# Side-chain replacements in a nanobody against a winged helix regulator

The target surface considered here combined largely nonpolar helical side chains, a strand phenylalanine and the surrounding loops, including both ends of the chain. It belonged to a winged helix family transcriptional regulator from Chloroflexota, of which the sequence may represent one domain. The binder was a 115-residue nanobody (VHH). All structures and outcomes were predicted rather than measured, and real binding may differ.

Target sequence: MECRLLAVLMRNAGEVLSRKYLMQEVWRTNFIDDTRTLEVHVCWLRKKIEEDPRRPRYLRTVRGKGYQFAIAN

Starting binder: QVQLQESGGGLVQAGGSLRLSCAASGSSVSHNAITWYRQAPGKQREWVATMFQYHPAFYASSVEGRFTLSRDNAKNTVYLQMNSLKPEDTAVYYCNLGEYYELYWGQGTQVTVSS

Folding the sequences together gives this model.
């Protein structure tokens, strides 16, 4: 699941991706009231790619909108 | 003034191997994520692999076990070792480096795998 999440993020690097979009692309589901799966996998992916997961450089939360892979900065 | 130069592409028979290089100038391969993408004619760009500075590399499922990233910090270069090549691996391969709100791309190197 992390590789699939990373693949979707990298395909759209720099773009803010909604939680709904990520659930559809990674888990192929329209049940967006169960976004806790996404949050757990984002947390786990940060542990694997960030120097400090509490201060993410790459996998950023965009409050109220979703997630973004910010390769630059 | 970040520049990336891919090399090492070519024509190879199925089952063969190639090693691609991505040489960087103006930025460091050791302090940034380096990513390989590929694009076959008429298809969307596909993520292949990413190397982060503090963690093992990540691979797309289609290449896992066959492709290996490595880094030579002294040469500021990332390598993609491609083994057990298949015709489906035929594409232009691009490396990129993300630095401060910009994605830098090389010119690409053609890999052609014949059956």
């Amino acid at each position: 699941m992390e590789c699939r999440l990373l693949a979707v993020l990298m395909r759209n690097a720099g773009e803010v991706l909604s939680r709904k979009y990520l659930m559809q692309e990674v888990w192929r589901t329209n049940f967006i009231d169960d976004t806790r799966t996404l949050e757990v996998h984002v947390c786990w992916l940060r542990k694997k790619i960030e120097e400090d997961p509490r201060r993410p450089r790459y996998l950023r939360t965009v409050r109220g909108k979703g997630y973004q892979f910010a390769i630059a900065n | 003034q970040v520049q990336l130069q891919e090399s090492g592409g070519g024509l190879v028979q199925a089952g063969g191997s190639l090693r691609l290089s991505c040489a960087a100038s103006g930025s460091s391969v050791s302090h940034n994520a380096i990513t390989w993408y590929r694009q076959a004619p008429g298809k969307q760009r596909e993520w292949v692999a990413t190397m982060f500075q503090y963690h093992p590399a990540f691979y797309a499922s289609s290449v896992e076990g066959r492709f290996t990233l490595s880094r030579d910090n002294a040469k500021n270069t990332v390598y993609l070792q491609m083994n057990s090549l298949k015709p489906e691996d035929t594409a232009v391969y691009y490396c990129n480096l993300g630095e401060y709100y910009e994605l830098y791309w090389g010119q690409g190197t053609q890999v052609t795998v014949s059956s």

Numbering ran sequentially along each chain, not by an antibody scheme. Each variant was made from the running best and compared with it.

## The binder's CDR loops

The Ala33Leu variant was predicted to lose affinity. It enlarged a small CDR1 side chain, but neither it nor the starting binder could be placed reliably on the target, so no contact explained the loss. Ala33 was kept.

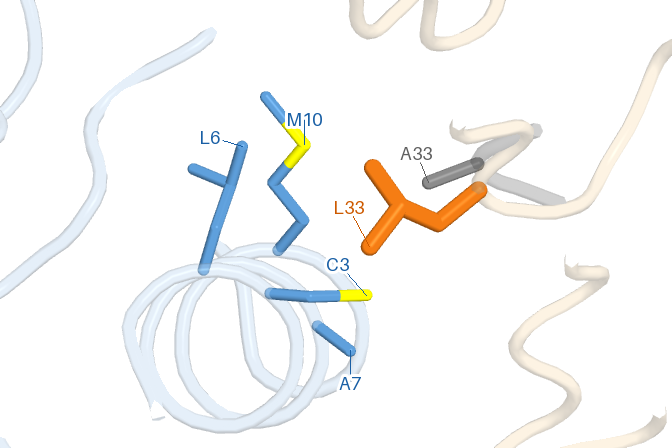
Ala33Leu, with the old binder laid onto the new pose, showing the old side chain in gray, the new in orange and target Cys3, Leu6, Ala7 and Met10 in blue. Throughout, dashed lines are the polar contacts of just the one model drawn; the text counts only contacts that most of the models share.

When edited by Phe52Val+Glu102Val, the binder was expected to bind less strongly. CDR2 gave up an aromatic ring and CDR3 a negative charge. The binding geometry remained uncertain, and the pair was discarded.

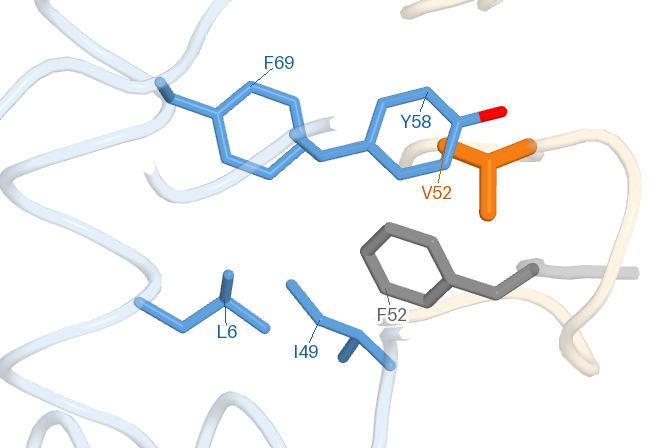
Phe52Val with target Leu6, Ile49, Tyr58 and Phe69.

Carrying Gln53Trp+Gly98Phe, the binder formed a modelled interaction that roughly matched that of the running best. Adding aromatic bulk to CDR2 and CDR3 did not yield a well-defined complex, and the starting design was retained.

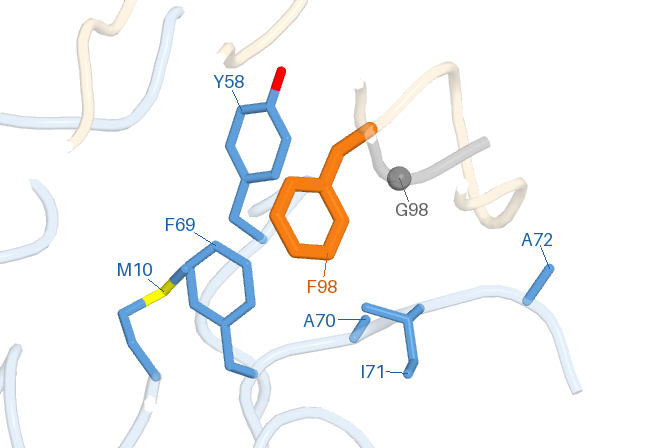
Gly98Phe with target Met10, Tyr58 and Phe69 through Ala72.

The Phe58Glu+Tyr101Leu variant lost predicted affinity. It exchanged a CDR2 ring for an acid and a CDR3 ring for an aliphatic side chain. Without a dependable structure the cause stayed open, and neither replacement was kept.

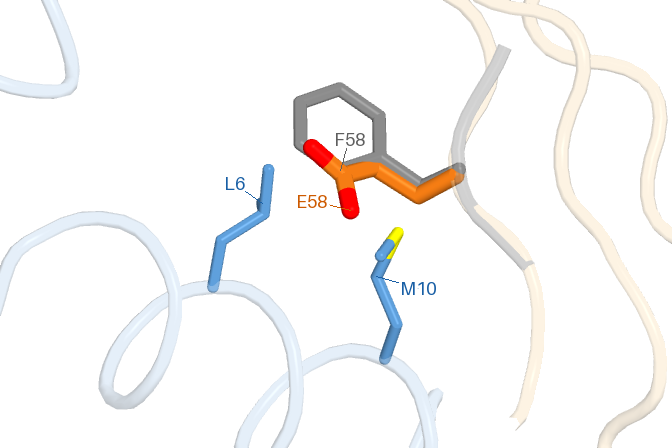
Phe58Glu with target Leu6 and Met10, the old binder laid onto the new pose.

With Tyr54Asn+Glu102Arg, the binder was expected to bind more strongly. The complex now had a credible geometry, in which binder Asn54 grazed target Glu51 and binder Arg102 lay against the target's last residue, Asn73. Reversing the charge at position 102 may have suited that chain end, although the two replacements were not separated. This variant became the running best.

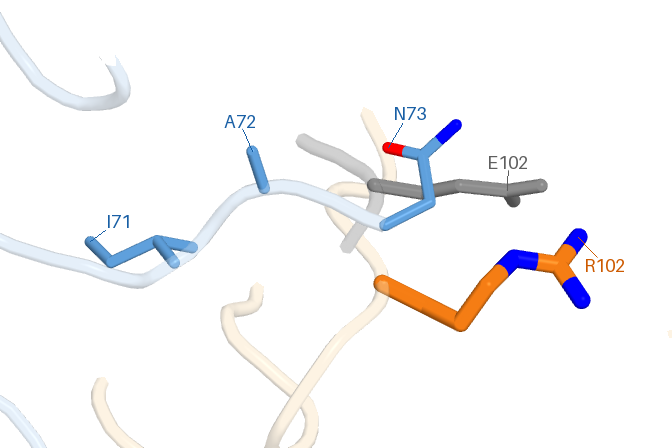
Glu102Arg with target Ile71, Ala72 and Asn73.

## The target's helical face and its flanking loops

Carrying Pro56Arg+Leu103Phe, the binder formed a computed interaction about as strong as that of the running best. Binder Arg56 reached target Lys48, whereas proline had made no consistent contact, and binder Phe103 added target Ala70 to leucine's contacts with Ile71 and Ala72. A hydrogen bond to the Lys48 backbone passed from binder His55 to Asn54. Binder His55 also lost its packing there, and Tyr37 its bond to the target Met10 backbone. Gains and losses may have cancelled, and the pair was not adopted.

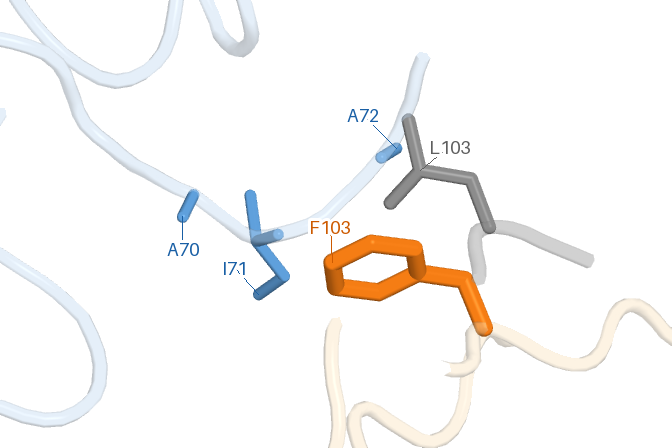
Leu103Phe with target Ala70, Ile71 and Ala72.

The Phe58Arg variant suffered a large loss of predicted affinity. Binder Phe58 had rested on the helical target residues Leu6, Lys48 and Ile49, and with arginine the binder could no longer be placed reliably. A charged group was probably ill suited to this mostly nonpolar patch, especially beside a lysine. As a lone replacement, it tied the loss directly to position 58, where phenylalanine stayed.

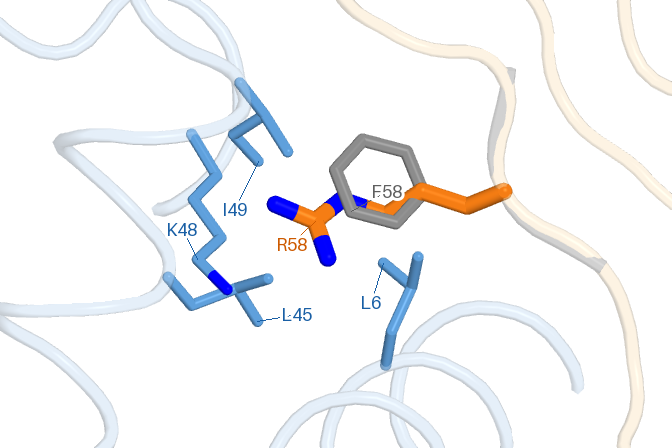
Phe58Arg, laid onto the earlier design's pose, with target Leu6, Leu45, Lys48 and Ile49.

After Ala33Tyr+Asn96Tyr+Tyr100Leu, the binder was expected to bind far less strongly. Binder Ala33 had sat against target Tyr58, binder Tyr100 against target Arg57, and binder Asn96 at the edge of target Ile71. The variant had no well-defined placement and was dropped. The new tyrosines may have crowded the interface, but removal of the Tyr100 ring could also have mattered.

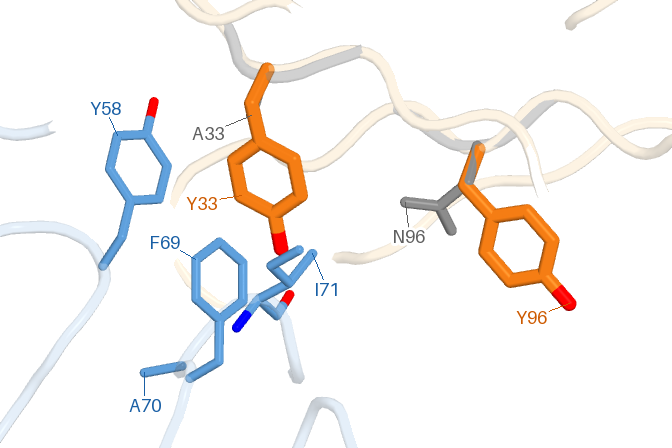
Ala33Tyr+Asn96Tyr, laid onto the earlier design's pose, with target Tyr58, Phe69, Ala70 and Ile71.

Carrying Gln53Pro+Pro56Arg+Tyr101Gly, the binder formed a stronger modelled interaction than the running best. Binder position 53 traded hydrogen bonds to target Glu51 and Arg57 for proline packing against Tyr58. Binder Arg56 leaned on target Lys48 and, together with binder Asn54, hydrogen-bonded to its backbone, while binder His55 withdrew from target Lys48 and Ile49. In CDR3, glycine replaced a ring that had only brushed the target's tail.

Proline may have stiffened CDR2 in a useful shape. No single replacement could be credited, however, and Arg56 had already appeared in a variant with no net gain. All three were carried forward.

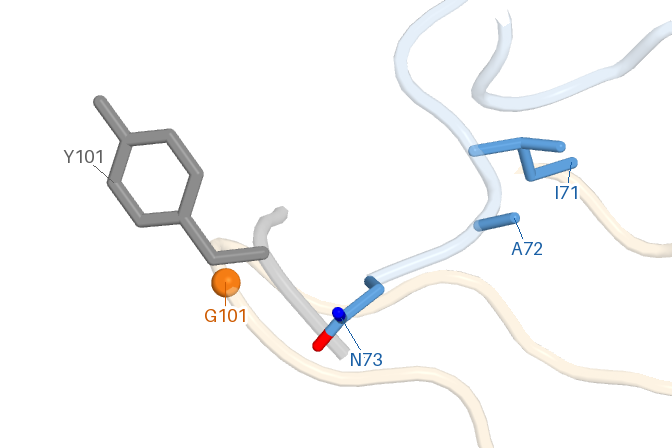
Tyr101Gly with target Ile71, Ala72 and Asn73.

## The nonpolar patch beneath CDR2

The Phe52Leu+Leu103Val variant was predicted to lose affinity. Binder Phe52 had bridged target Ile49, Tyr58 and Phe69, of which leucine reached only Ile49. Binder Val103 kept target Ile71 and added Ala72, but binder Arg56 lost its packing against target Lys48. The missing aromatic contacts offered a plausible explanation, and the pair was set aside.

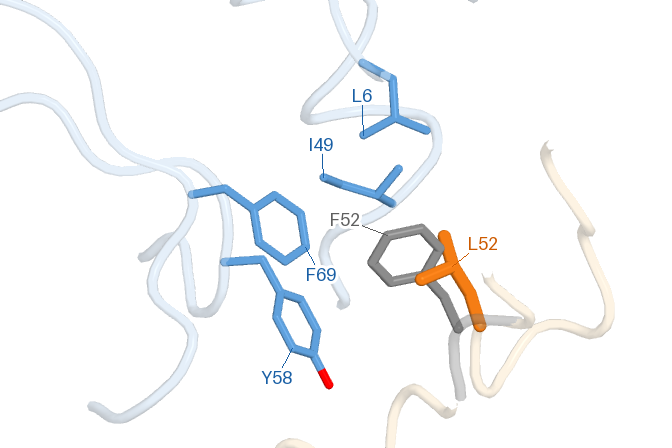
Phe52Leu with target Leu6, Ile49, Tyr58 and Phe69.

When edited by Asn54Tyr+Phe58Ile+Gly101Asn, the binder was expected to bind less strongly. Binder Tyr54 packed against and hydrogen-bonded to target Glu51, giving up asparagine's bond to the Lys48 backbone. Binder Ile58 missed target Leu45, which phenylalanine had reached, and binder Asn101 remained peripheral. The bond from the binder's Ala33 backbone to target Tyr58 also disappeared. Shallower packing and lost backbone bonds may both have contributed, and the running best was unchanged.

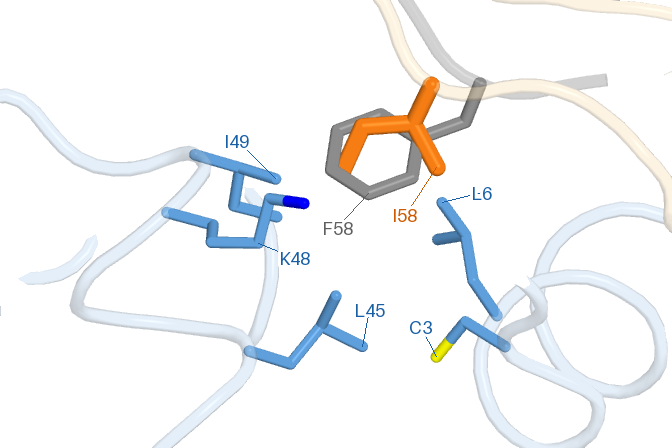
Phe58Ile with target Cys3, Leu6, Leu45, Lys48 and Ile49.

Carrying Phe52Ala+Leu103Phe, the binder formed a far weaker computed interaction than the running best. Its position on the target became uncertain, and the pair was rejected. Because Phe103 had been tolerated in an earlier combination, the likelier cause was Ala52, whose methyl group could hardly replace a ring spanning target Ile49, Tyr58 and Phe69.

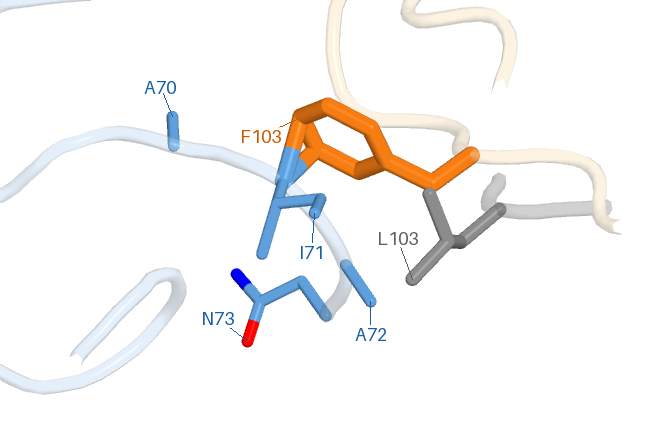
Leu103Phe with target Ala70, Ile71, Ala72 and Asn73.

## Around target Arg57, Tyr58 and Met10

The Glu99His variant showed a large gain in predicted affinity. In CDR3, glutamate had grazed target Arg57, and histidine only grazed target Ala72. Elsewhere, binder Phe58 gained contact with target Cys3, and binder Tyr59 formed a backbone-to-backbone hydrogen bond with target Met1, while the binder's Gly98 backbone lost its bond to Arg57. Local contacts did not explain so large an effect, but removing the acid may have let the binder settle closer to the target's N terminus. His99 was carried forward.

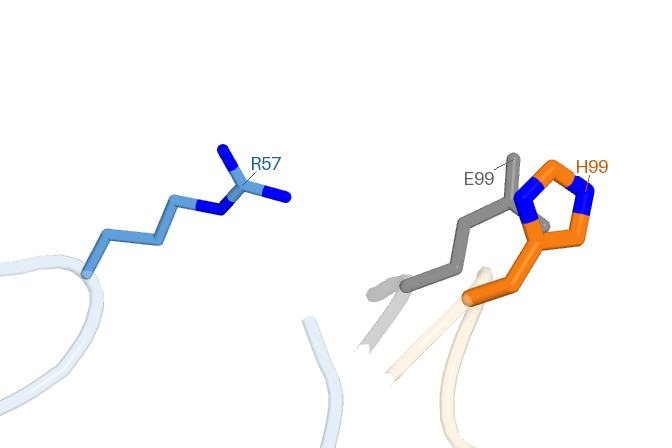
Glu99His with target Arg57.

With His31Glu+Gly98Tyr, the binder was expected to bind much less strongly. Binder position 31 kept its backbone hydrogen bond to target Arg57. Binder Tyr98 pressed against target Tyr58 and Ala70, where glycine had only skirted Ile71 and Ala72. These contacts did not account for the loss, although the new charge or reduced loop flexibility might have. Neither replacement was kept.

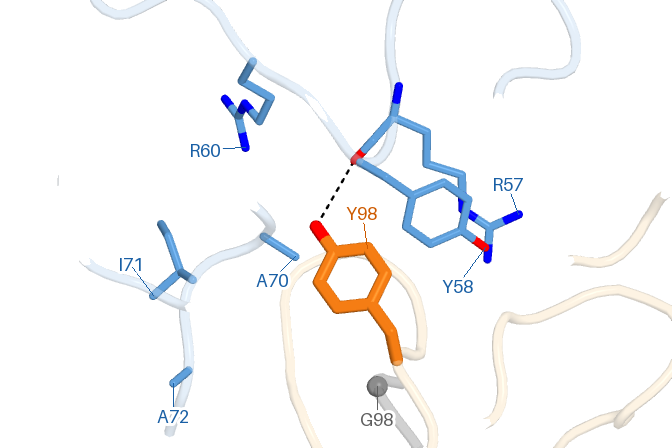
Gly98Tyr with target Arg57, Tyr58, Arg60 and Ala70 through Ala72.

Carrying Ala33Gly+Thr35Glu+Gly101Tyr, the binder formed a much weaker modelled interaction than the running best. No reliable complex emerged, and the variant was dropped. Glycine removed the methyl group that had met target Tyr58, and glutamate put a charge where threonine had covered the nonpolar target Met10. These CDR1 changes seemed likelier causes than binder Tyr101, which had been present in earlier well-defined complexes.

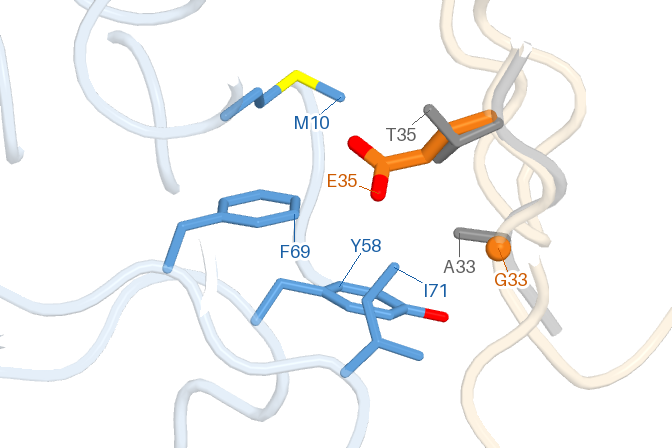
Thr35Glu+Ala33Gly with target Met10, Tyr58, Phe69 and Ile71.

The Thr35Phe+Pro53Gln+Arg56Tyr variant lost much of its predicted affinity. Binder Phe35 reached target Phe69 as well as Met10, but binder Gln53 met target Glu51 instead of Tyr58. Binder Tyr56 lay on target Lys48 without arginine's hydrogen bond. Although the binder's Gly98 backbone regained its bond to target Arg57, binder Phe58 and Tyr59 both lost target Met1. This suggested a shift away from the N terminus, and the variant was not adopted.

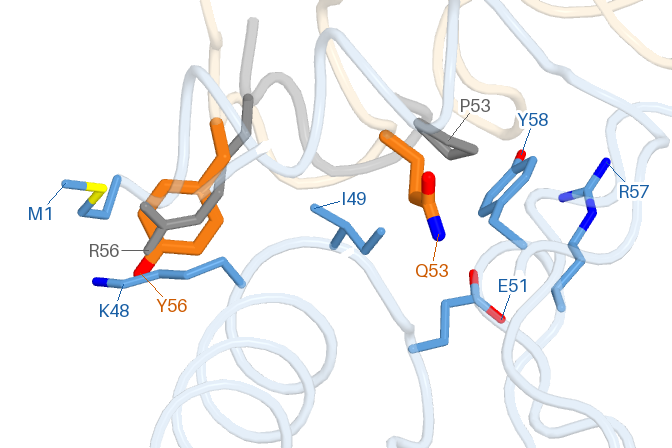
Arg56Tyr+Pro53Gln with target Met1, Lys48, Ile49, Glu51, Arg57 and Tyr58.

After Ala33Tyr+Ala57Trp+Arg102Asn, the binder was expected to bind far less strongly. Binder Tyr33 spread over target Met10, Tyr58 and Phe69 but lacked alanine's backbone hydrogen bond to Tyr58. Binder Trp57 found no lasting partner where alanine had brushed target Met1, and position 102 stayed marginal. Binder Phe52 lost target Leu6, and binder Phe58 lost target Cys3. Bulk at position 33 may have propped the surfaces apart, consistent with the earlier Tyr33 variant. The running best was retained.

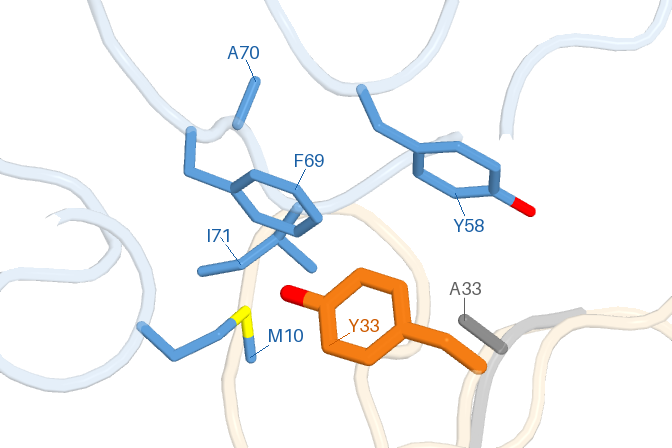
Ala33Tyr with target Met10, Tyr58, Phe69, Ala70 and Ile71.

## The target's chain termini

Carrying Gly101Arg+Leu103Asn, the binder formed a far weaker computed interaction than the running best. Binder Arg101, like glycine, only skimmed target Ala72 and Asn73. Binder Asn103 still met target Ile71, but a polar amide was probably a poorer partner for it than leucine. Farther away, binder Phe52, Phe58 and Tyr59 lost their respective links to target Leu6, Cys3 and Met1. The pair was discarded.

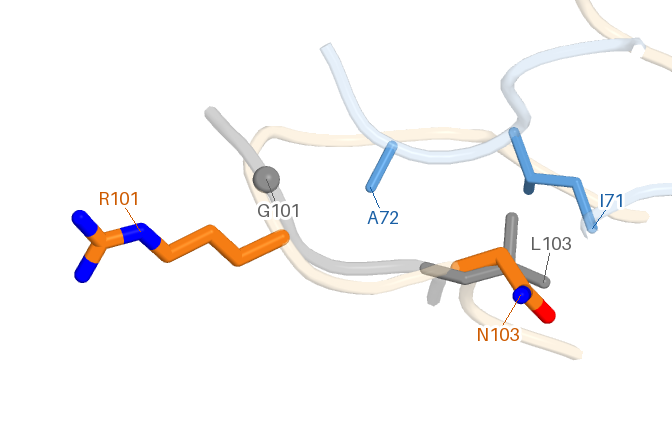
Leu103Asn+Gly101Arg with target Ile71 and Ala72.

The Ala57Leu+Phe58Leu variant was predicted to lose affinity. Binder Leu57 made no stable contact, and Leu58 kept target Leu6 and Ile49 but fell short of Met1, Cys3 and Leu45. The hydrogen bonds from binder Asn54 and Tyr59 were also lost, as was the contact of binder Phe52 with target Leu6. Like isoleucine, leucine appeared too small to replace the ring, and the variant was not kept.

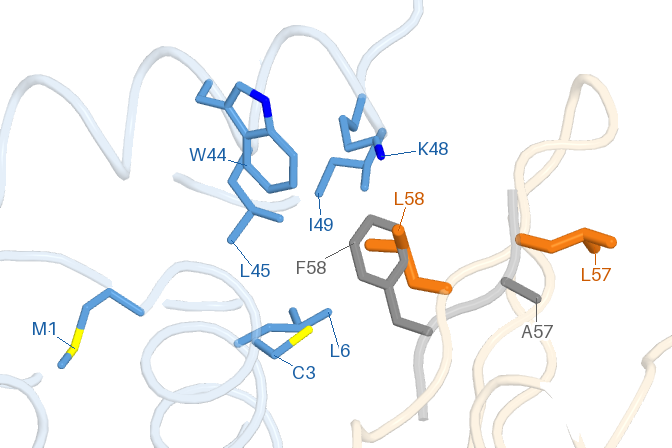
Phe58Leu+Ala57Leu with target Met1, Cys3, Leu6, Trp44, Leu45, Lys48 and Ile49.

## The whole interface

The best design overall carried Gln53Pro+Tyr54Asn+Pro56Arg+Glu99His+Tyr101Gly+Glu102Arg. It was predicted to bind far more strongly than the starting binder, through a confidently modelled interface.

Final binder: QVQLQESGGGLVQAGGSLRLSCAASGSSVSHNAITWYRQAPGKQREWVATMFPNHRAFYASSVEGRFTLSRDNAKNTVYLQMNSLKPEDTAVYYCNLGHYGRLYWGQGTQVTVSS

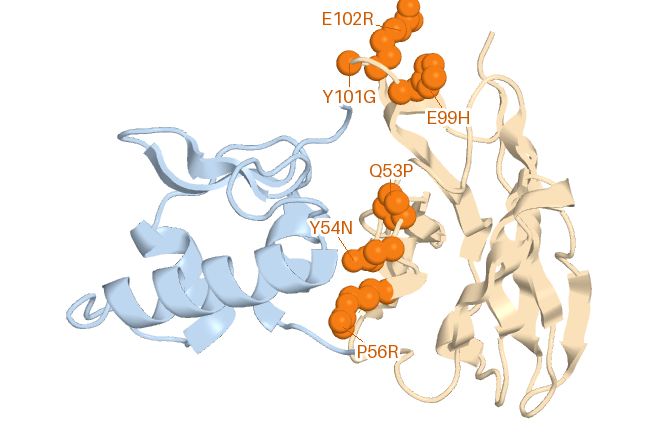
The final complex, with the target pale blue, the binder pale orange and side chains that differ from the start as orange spheres.

The predictions favored phenylalanine at binder positions 52 and 58. The first covered target Leu6, Ile49, Tyr58 and Phe69, and the second covered target Met1, Cys3, Leu6, Leu45 and Ile49. Every variant that replaced either ring fared worse. Around them, the preferred binder side chains were compact or nonpolar: Ala33 and Pro53 against target Tyr58, Thr35 against target Met10, and Leu103 against target Ile71. In the binder's framework, Trp47 covered target Leu6, Ala7 and Met10, and Glu64 met target Met1 and Glu2.

The favored hydrogen bonds mostly involved backbone. Binder Asn54 and Arg56 bonded to the main chain of target Lys48, binder Tyr37 to that of Met10, and binder Tyr59 to that of Met1, while CDR1 residues 31 to 33 held target Arg57 and Tyr58. In CDR3, histidine was strongly preferred over glutamate at position 99, despite little direct contact.

The predictions argued most directly against arginine at binder position 58. Combined replacements also suggested avoiding tyrosine or glycine at 33, an acid or a ring at 35, and a polar amide at 103. Added bulk was not favored when its new local contacts came at the expense of backbone hydrogen bonds and the fit of the two phenylalanines.